# Substitutions in a nanobody against a DUF982 protein

The target is a DUF982 domain-containing protein from the Rhizobium/Agrobacterium group.

Target sequence: MTTSELKVAVRPLHVEIDGVGRYRQVFSVDDLAALLLGGGWPQSAKADPAFHRALATSLDAMELYIDPETAREAFVRAAHAAGMHVLPDDMAEMRKAG

Starting nanobody, numbered sequentially along the chain: EVQLVESGGGLVQAGGSLRLFCAASGFTFSNYAMAWLRQAPGKRREWVALINPDGDRYYADSVKDRFTISRDNAKNTVSLQMNSLKPEDTAIYFCARFTGGRPALWGQGTQVTVSS

Predicted structure:
């Protein structure tokens, strides 16, 4: 038994998960969860509490229990804890560095 | 044929324990994240517990420290140990396979009823 559902949109982002300077685009909380659960997320970063919060909020947002923006914010924190940049969120800081 | 079959539900008094089982067939079980979700009458479905292929386990705050998800890749099974049960745990419990970050396939569910 499956229920097919419309994906829950999130304010778009690009996360540096495919290598240095290589970004993957995210449009939905489904995309957030897929990246967190996928093989590309650094294994050492999965121990950080920010990872669990990003996953939990993404799953809650899928069922409309919380605002997708909350899941997006948690995801950005998890990405930063894993050493990844997020666009557009990090653009001001990246311009200062270089 | 891809199939997930839940079992182990029943009636239990508050404070009690119950163990749910999920038998999977028709796909390479060890490659997929698996989860338990639940739906109580009049409420939306909610995730309860998730286990990755490598064994990492994650829980909703409402069940953390009371429920334990486990998998046996040799037997193609997922289980959910539920301790310290509360009336608000009453729901139909579904075993689910994740695809693309979303629970995409699940069984018919097993009823858990916790009486006060």
């Amino acid at each position: 038994m499956t229920t097919s559902e419309l994906k829950v949109a999130v304010r778009p982002l690009h996360v540096e998960i495919d290598g240095v300077g290589r970004y993957r685009q995210v449009f939905s909380v489904d995309d957030l969860a897929a990246l967190l659960l996928g093989g590309g997320w650094p294994q050492s970063a999965k121990a950080d509490p920010a990872f669990h919060r990003a996953l939990a909020t993404s799953l809650d947002a899928m069922e409309l229990y919380i605002d997708p923006e909350t899941a997006r914010e948690a995801f950005v924190r998890a990405a930063h804890a894993a050493g990844m940049h997020v666009l557009p969120d990090d653009m001001a800081e990246m311009r200062k560095a270089g | 044929e891809v199939q997930l079959v839940e079992s182990g539900g029943g009636l239990v008094q508050a404070g009690g324990s119950l163990r749910l089982f999920c038998a999977a067939s028709g796909f390479t079980f060890s490659n997929y994240a698996m989860a338990w979700l639940r739906q109580a009458p009049g409420k939306r479905r909610e995730w309860v517990a998730l286990i990755n292929p490598d064994g990492d386990r994650y829980y909703a705050d409402s069940v953390k420290d009371r429920f334990t998800i486990s998998r046996d890749n040799a037997k193609n099974t997922v289980s959910l140990q539920m301790n310290s049960l509360k009336p608000e745990d009453t729901a139909i419990y579904f075993c689910a396979r994740f695809t693309g970050g979303r629970p995409a396939l699940w069984g018919q569910g097993t009823q858990v009823t916790v009486s006060s």

All structures and effects described here are predictions from a structural model, plausible but unverified by experiment.

## Asp54→Thr and Gly100→Pro

In the starting binder, which is the initial running best, Asp54 in CDR2 grazes the target's Gln43 and Lys46, and Gly100 in CDR3 grazes its Ala34. Under Asp54→Thr and Gly100→Pro, predicted affinity goes down sharply.

The model cannot place this mutant on the target with confidence. Proline may restrict a backbone that needs flexibility, but the loss of the aspartate could also contribute.

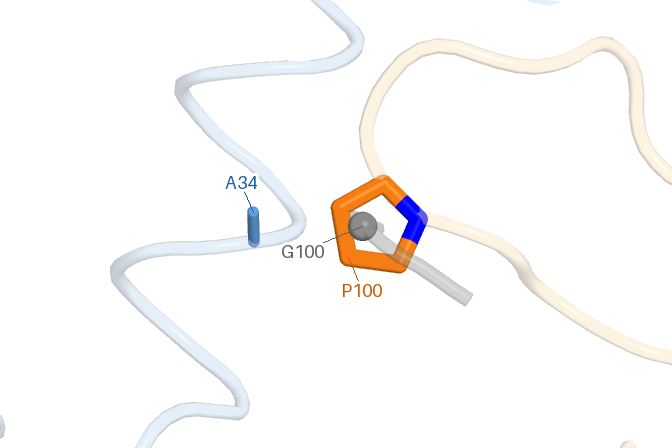
Gly100→Pro beside the target's Ala34, with the old side chain in gray, the new one in orange and target residues in blue. Dashes in these pictures mark polar contacts in a single prediction; some don't hold up in repeat predictions, and the text doesn't count them.

## Phe98→Leu and Arg102→Val

In CDR3, Phe98 rests against the target's Leu37 and Leu59, while Arg102 forms a salt bridge with its Asp30. In the model, the Phe98→Leu, Arg102→Val mutant performs far worse than the running best.

No reliable binding mode emerges. Leucine offers less hydrophobic surface than phenylalanine, and valine cannot pair with a carboxylate, so either change could be responsible.

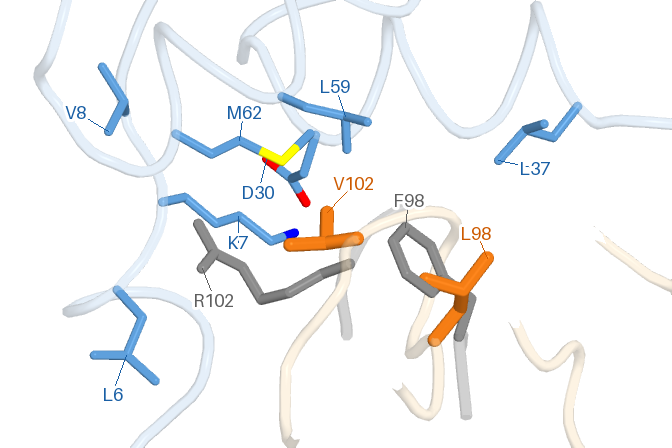
Phe98→Leu and Arg102→Val, with target residues including Asp30, Leu37 and Leu59.

## Ala104→Tyr

Ala104 in CDR3 makes only slight contact with the target's Thr2. Ala104→Tyr is predicted to weaken binding greatly.

The mutant has no dependable placement on the target. An aromatic ring may be too bulky here, either for the interface or for the loop's own shape.

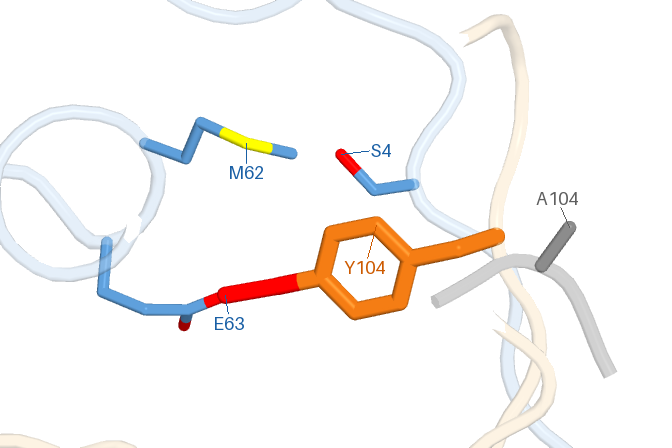
Ala104→Tyr near the target's Ser4, Met62 and Glu63.

## Leu50→Arg and Gly101→Lys

Leu50 in CDR2 lies against the target's Leu37. Gly101 in CDR3 skims the target's Asp30, Ala33, Ala34, Leu37, Leu59 and Met62. The Leu50→Arg, Gly101→Lys mutant is predicted to bind less avidly than the running best.

The binder docks differently. Arg50 contacts the target's Leu64 and Tyr65, hydrogen bonding to Tyr65 and the backbone of Glu63, while Lys101 leans on that same glutamate. Long, charged side chains probably fit the original, largely hydrophobic site poorly, and the new contacts do not appear to compensate.

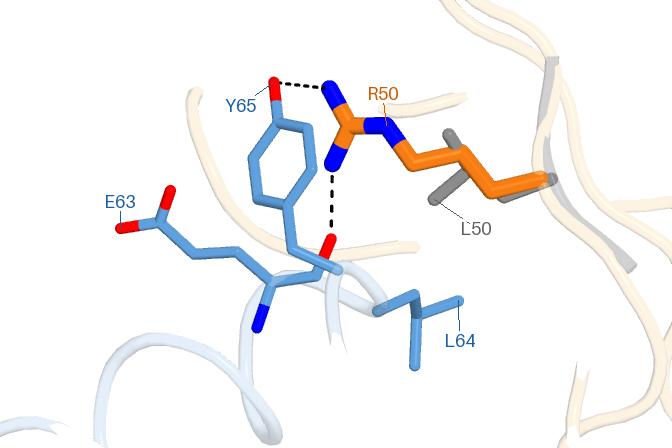
Leu50→Arg with the target's Glu63, Leu64 and Tyr65, the old binder superimposed on the new pose.

## Tyr59→Asp and Arg102→Met

The binder's Tyr59, in CDR2, hydrogen bonds through its backbone to the target's His52, and Arg102 pairs with the target's Asp30. Under Tyr59→Asp and Arg102→Met, computed affinity falls steeply.

The docking becomes uncertain. Methionine keeps much of arginine's length but none of its charge, which may matter. Aspartate could in principle keep the backbone bond, though it might disturb the local structure.

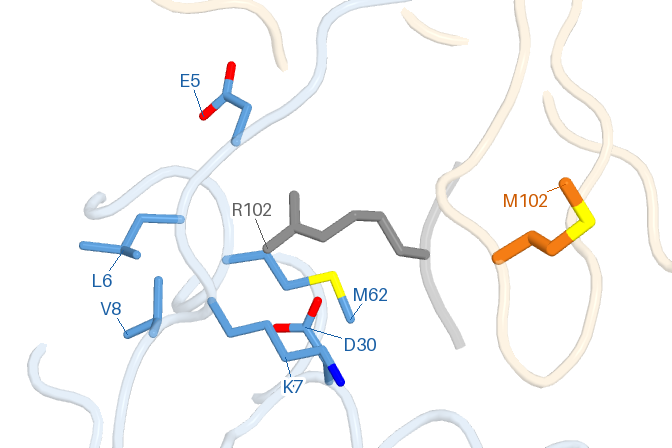
Arg102→Met laid onto the earlier design's pose, with target residues including Asp30 and Met62.

## Gly101→Lys

Here the only change is at Gly101, which lightly touches the target's surface around Ala33, Ala34 and Leu37. The Gly101→Lys mutant is predicted to perform far worse than the running best.

The model finds no convincing complex, so lysine is unfavorable even with Leu50 intact. A glycine that brushes so many neighbors probably sits too close to the target to leave room for a long side chain.

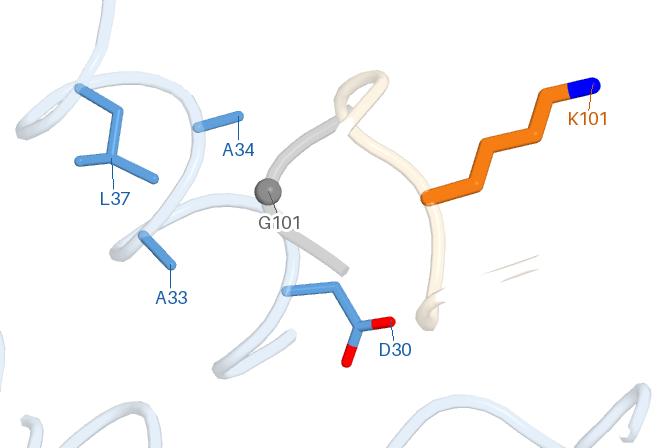
Gly101→Lys laid onto the earlier design's pose, beside the target's Asp30, Ala33, Ala34 and Leu37.

## Arg102→Asp

This substitution reverses the charge of Arg102, the binder's salt-bridge partner for the target's Asp30. Arg102→Asp greatly weakens modelled binding.

Again the binder cannot be placed reliably. With nothing else changed, the loss belongs to this position. Two carboxylates would likely repel each other, and the valine and methionine mutants are consistent with a need for the positive charge.

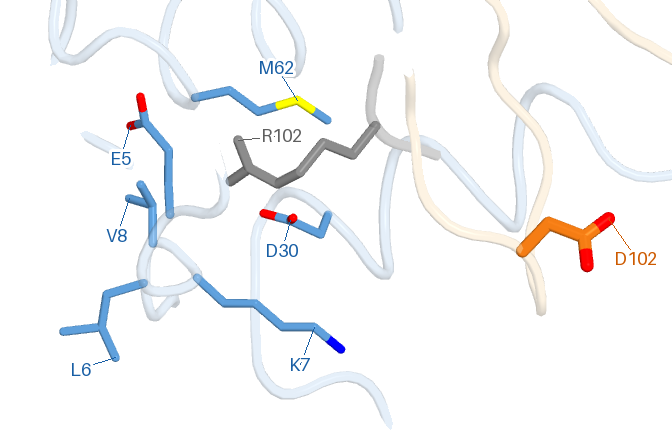
Arg102→Asp laid onto the earlier design's pose, with target residues including Lys7, Asp30 and Met62.

## Asn52→Asp and Asp56→Asn

In CDR2, Asn52 just reaches the target's Leu37, and Asp56 hydrogen bonds to its Gln43. The Asn52→Asp, Asp56→Asn mutant is predicted to bind more avidly than the running best, and it takes over that role.

Asp52 forms a salt bridge with the target's Lys46, while Asn56 keeps only a loose association with Gln43 and Lys46. Together the substitutions move a negative charge along the loop, apparently to a better spot for meeting the lysine. Their separate contributions are unknown.

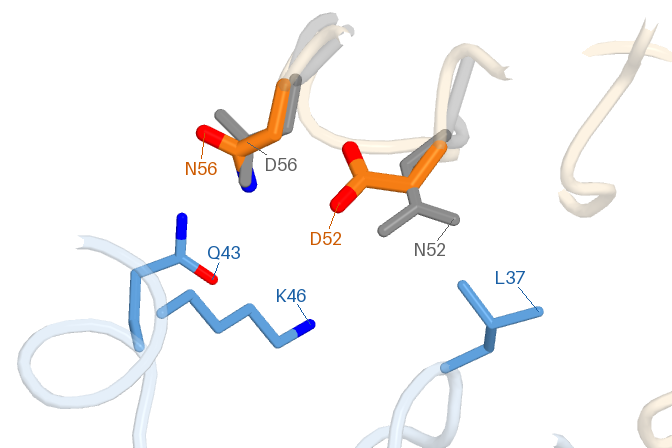
Asn52→Asp and Asp56→Asn with the target's Leu37, Gln43 and Lys46.

## Leu50→Gly and Asp52→Leu

The binder's Leu50 covers the target's Leu37, and its Asp52 now pairs with the target's Lys46. Under Leu50→Gly and Asp52→Leu, expected affinity drops a long way.

No trustworthy complex results. Glycine strips away a hydrophobic contact and leucine puts a nonpolar group near the lysine's charge, and either could explain the drop.

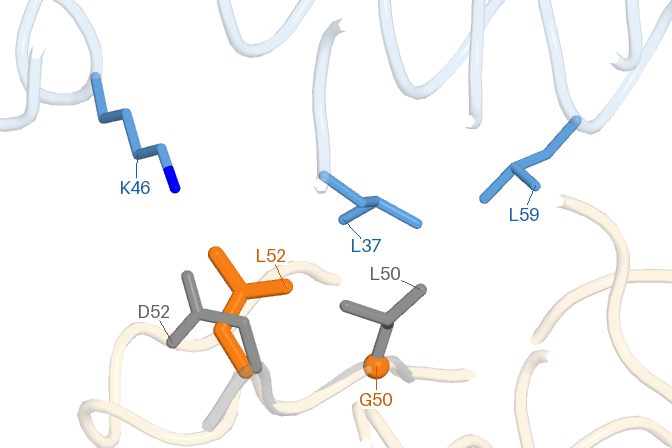
Leu50→Gly and Asp52→Leu laid onto the earlier design's pose, with the target's Leu37, Lys46 and Leu59.

## Asp52→Gly and Tyr59→Arg

In the running best, Asp52 bridges to the target's Lys46, and the backbone of Tyr59 bonds to the target's His52. The Asp52→Gly, Tyr59→Arg mutant performs far worse than the running best in the prediction.

The binder shifts, leaving Gly52 and Arg59 in only marginal contact with the target's Leu37 and His52, respectively. The binder's Asp54 and Asn56 engage Lys46 instead, and its Leu50 gains contact with the target's Leu59. However, framework residues Arg44 and Glu46 lose their respective backbone bond and packing with the target's Tyr65, and Trp47 loses its hydrogen bond to the target's Asp60. A replacement salt bridge, from Asp54, seems insufficient to offset this wider disruption.

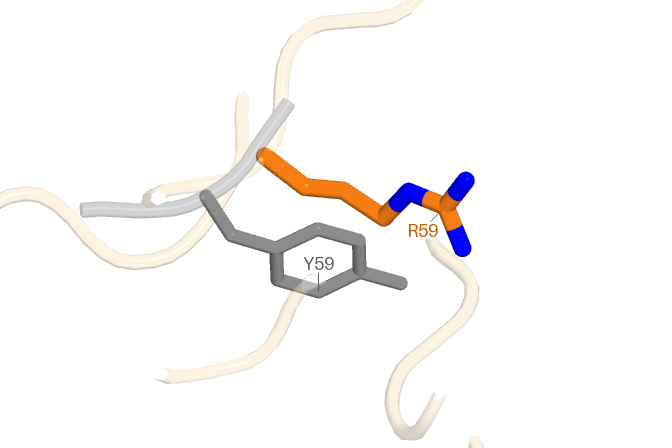
Tyr59→Arg, with no target residue close enough to be drawn.

## Gly100→Asn

Gly100 in CDR3 lightly contacts the target's Ala34 and Leu37. Gly100→Asn is predicted to strengthen binding, and this mutant becomes the running best.

Asn100 only brushes the target's Asp30 and Ala34, so direct contacts do not explain the gain. Asparagine tolerates many of the backbone conformations that glycine adopts and proline cannot, so it may steady the loop in a useful shape.

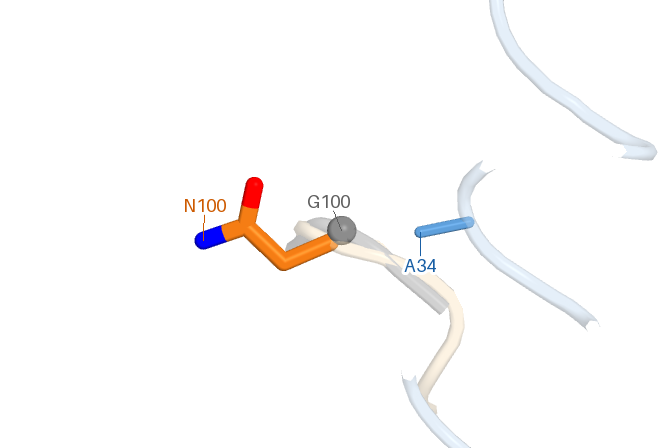
Gly100→Asn beside the target's Ala34.

## Gly101→Phe and Ala104→Leu

Gly101 skims the target's Asp30, Ala33, Ala34, Leu59 and Met62, while Ala104 lies at the edge of its Met1, Thr2 and Thr3. The Gly101→Phe, Ala104→Leu mutant is expected to bind much less avidly than the running best.

Neither new side chain keeps a consistent contact with the target, although the binder's Asn100 settles against Ala34 and its Arg102 gains a hydrogen bond to the backbone of Met62. As with the earlier lysine and tyrosine, added bulk at these positions probably does not fit.

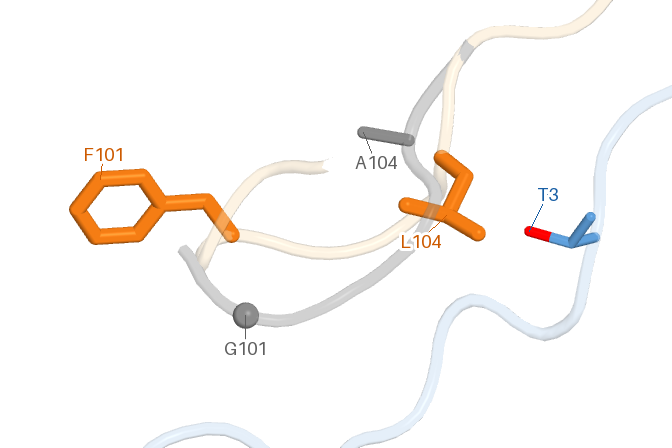
Gly101→Phe and Ala104→Leu with the target's Thr3, the old binder superimposed on the new pose.

## Phe98→Gln and Arg102→Asn

Phe98 sits against the target's Leu37 and Leu59. Arg102 lies along the target's Thr3 and Met62 while pairing with Asp30. Under Phe98→Gln and Arg102→Asn, predicted affinity goes down markedly.

The model settles on no clear binding mode. Polar glutamine is probably a poor partner for the leucines, and asparagine lacks arginine's reach and charge. Phe98 has changed only alongside Arg102, so its own importance remains uncertain.

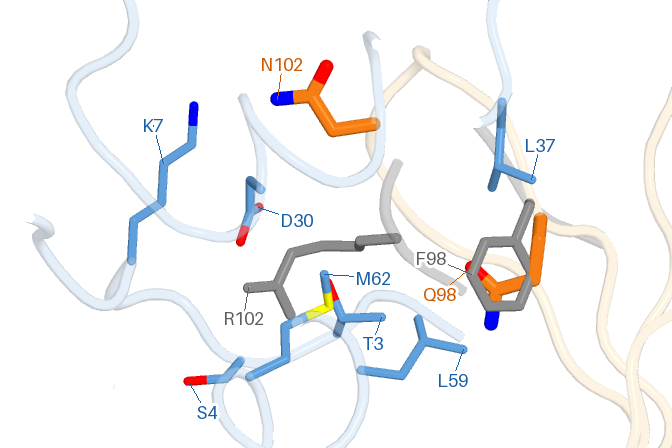
Phe98→Gln and Arg102→Asn laid onto the earlier design's pose, with target residues including Asp30, Leu37 and Leu59.

## Pro103→Leu and Leu105→Ile

In CDR3, Pro103 grazes the target's Thr3 and Met62, and Leu105 grazes its Met1. In the model, the Pro103→Leu, Leu105→Ile mutant performs better than the running best, and both substitutions carry forward.

Leu103 nestles against the target's Leu59, and Ile105 against its Thr2. The binder's Phe98 leaves Leu59 and picks up Ala33 and Ala34, and its Tyr59 regains the backbone bond to the target's His52. The loop appears to cover the hydrophobic surface more fully, though neither substitution can take sole credit.

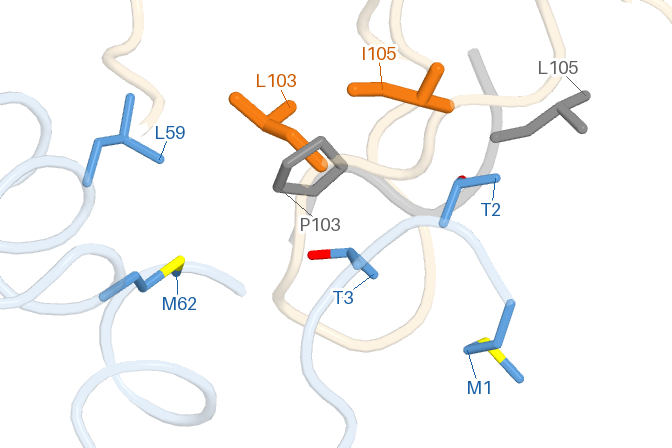
Pro103→Leu and Leu105→Ile with the target's Met1, Thr2, Thr3, Leu59 and Met62.

## Tyr58→Arg

Tyr58 in CDR2 lies against the target's Phe51, His52 and Leu55. Tyr58→Arg severely weakens predicted binding.

The mutant cannot be docked with confidence. This aromatic and hydrophobic patch probably favors a ring over a flexible, charged side chain, and the target's nearby Lys46 may also repel arginine.

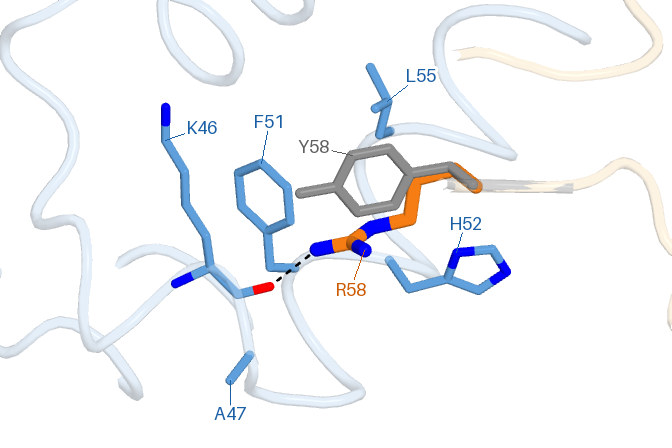
Tyr58→Arg laid onto the earlier design's pose, with target residues including Lys46, Phe51, His52 and Leu55.

## Asp54→Asn

In the running best, Asp54 in CDR2 hydrogen bonds to the target's Gln43. The Asp54→Asn mutant is expected to bind about as well as the running best, which stays in place.

Asn54 keeps the same hydrogen bond. Glutamine can partner either an amide or a carboxylate, so the charge appears dispensable here.

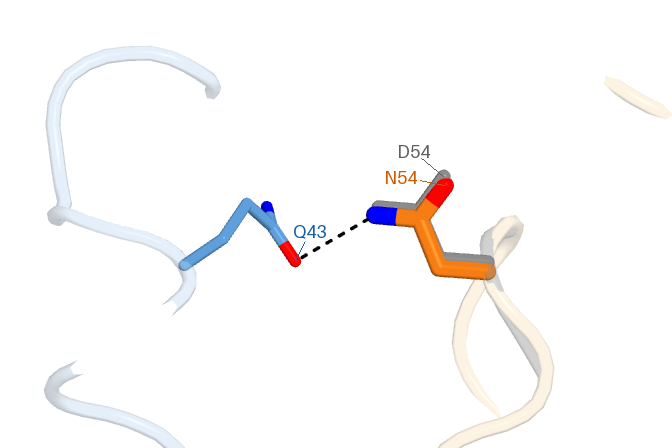
Asp54→Asn beside the target's Gln43.

## The resulting design

The best design overall carries Asn52→Asp, Asp56→Asn, Gly100→Asn, Pro103→Leu and Leu105→Ile. It is predicted to bind far better than the starting nanobody, with a confidently modelled interface.

Final sequence: EVQLVESGGGLVQAGGSLRLFCAASGFTFSNYAMAWLRQAPGKRREWVALIDPDGNRYYADSVKDRFTISRDNAKNTVSLQMNSLKPEDTAIYFCARFTNGRLAIWGQGTQVTVSS

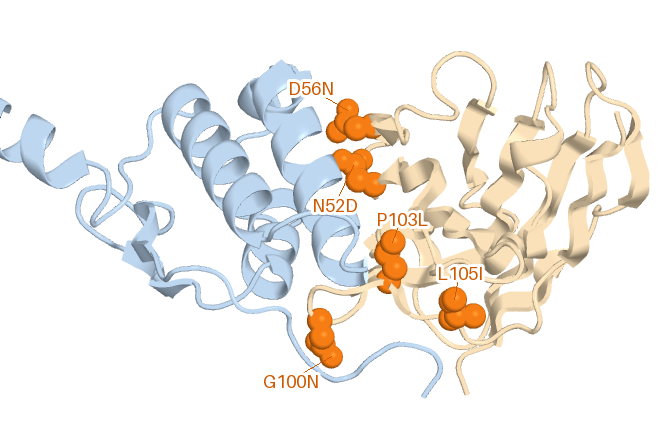
The whole final complex, with the target in pale blue, the binder in pale orange and side chains that differ from the start as orange spheres.

## What this target wants from a binder

The predictions favor hydrophobic cover for the target's helices. The binder's Tyr58 meets Phe51, His52 and Leu55, its Leu50 and Phe98 share Leu37, and its Leu103 meets Leu59. At the edge, the binder's Ile105 rests on the target's Thr2.

They also favor a long, positive side chain at binder position 102, where arginine pairs with the target's Asp30. In CDR2, Asp52 with Asn56 is preferred, although the salt bridge to the target's Lys46 is not a clear feature of the final complex. Binder position 54 accepts aspartate or asparagine opposite the target's Gln43, and position 100 prefers asparagine to glycine.

The framework carries part of the interface too, though no mutant tests it directly. The binder's Arg44, Arg45 and Glu46 engage the target's Glu63 to Tyr65 stretch, with Arg45 forming a salt bridge to Glu63. The binder's Trp47 lies on the target's Ala56 and Leu59 and hydrogen bonds to its Asp60.

In the binder, the predictions argue against bulk at Gly101 and Ala104, arginine in place of Tyr58, and loss of the positive charge at position 102. Proline at position 100 and replacements of Leu50, Tyr59 or Phe98 also look risky, though that evidence comes only from paired substitutions.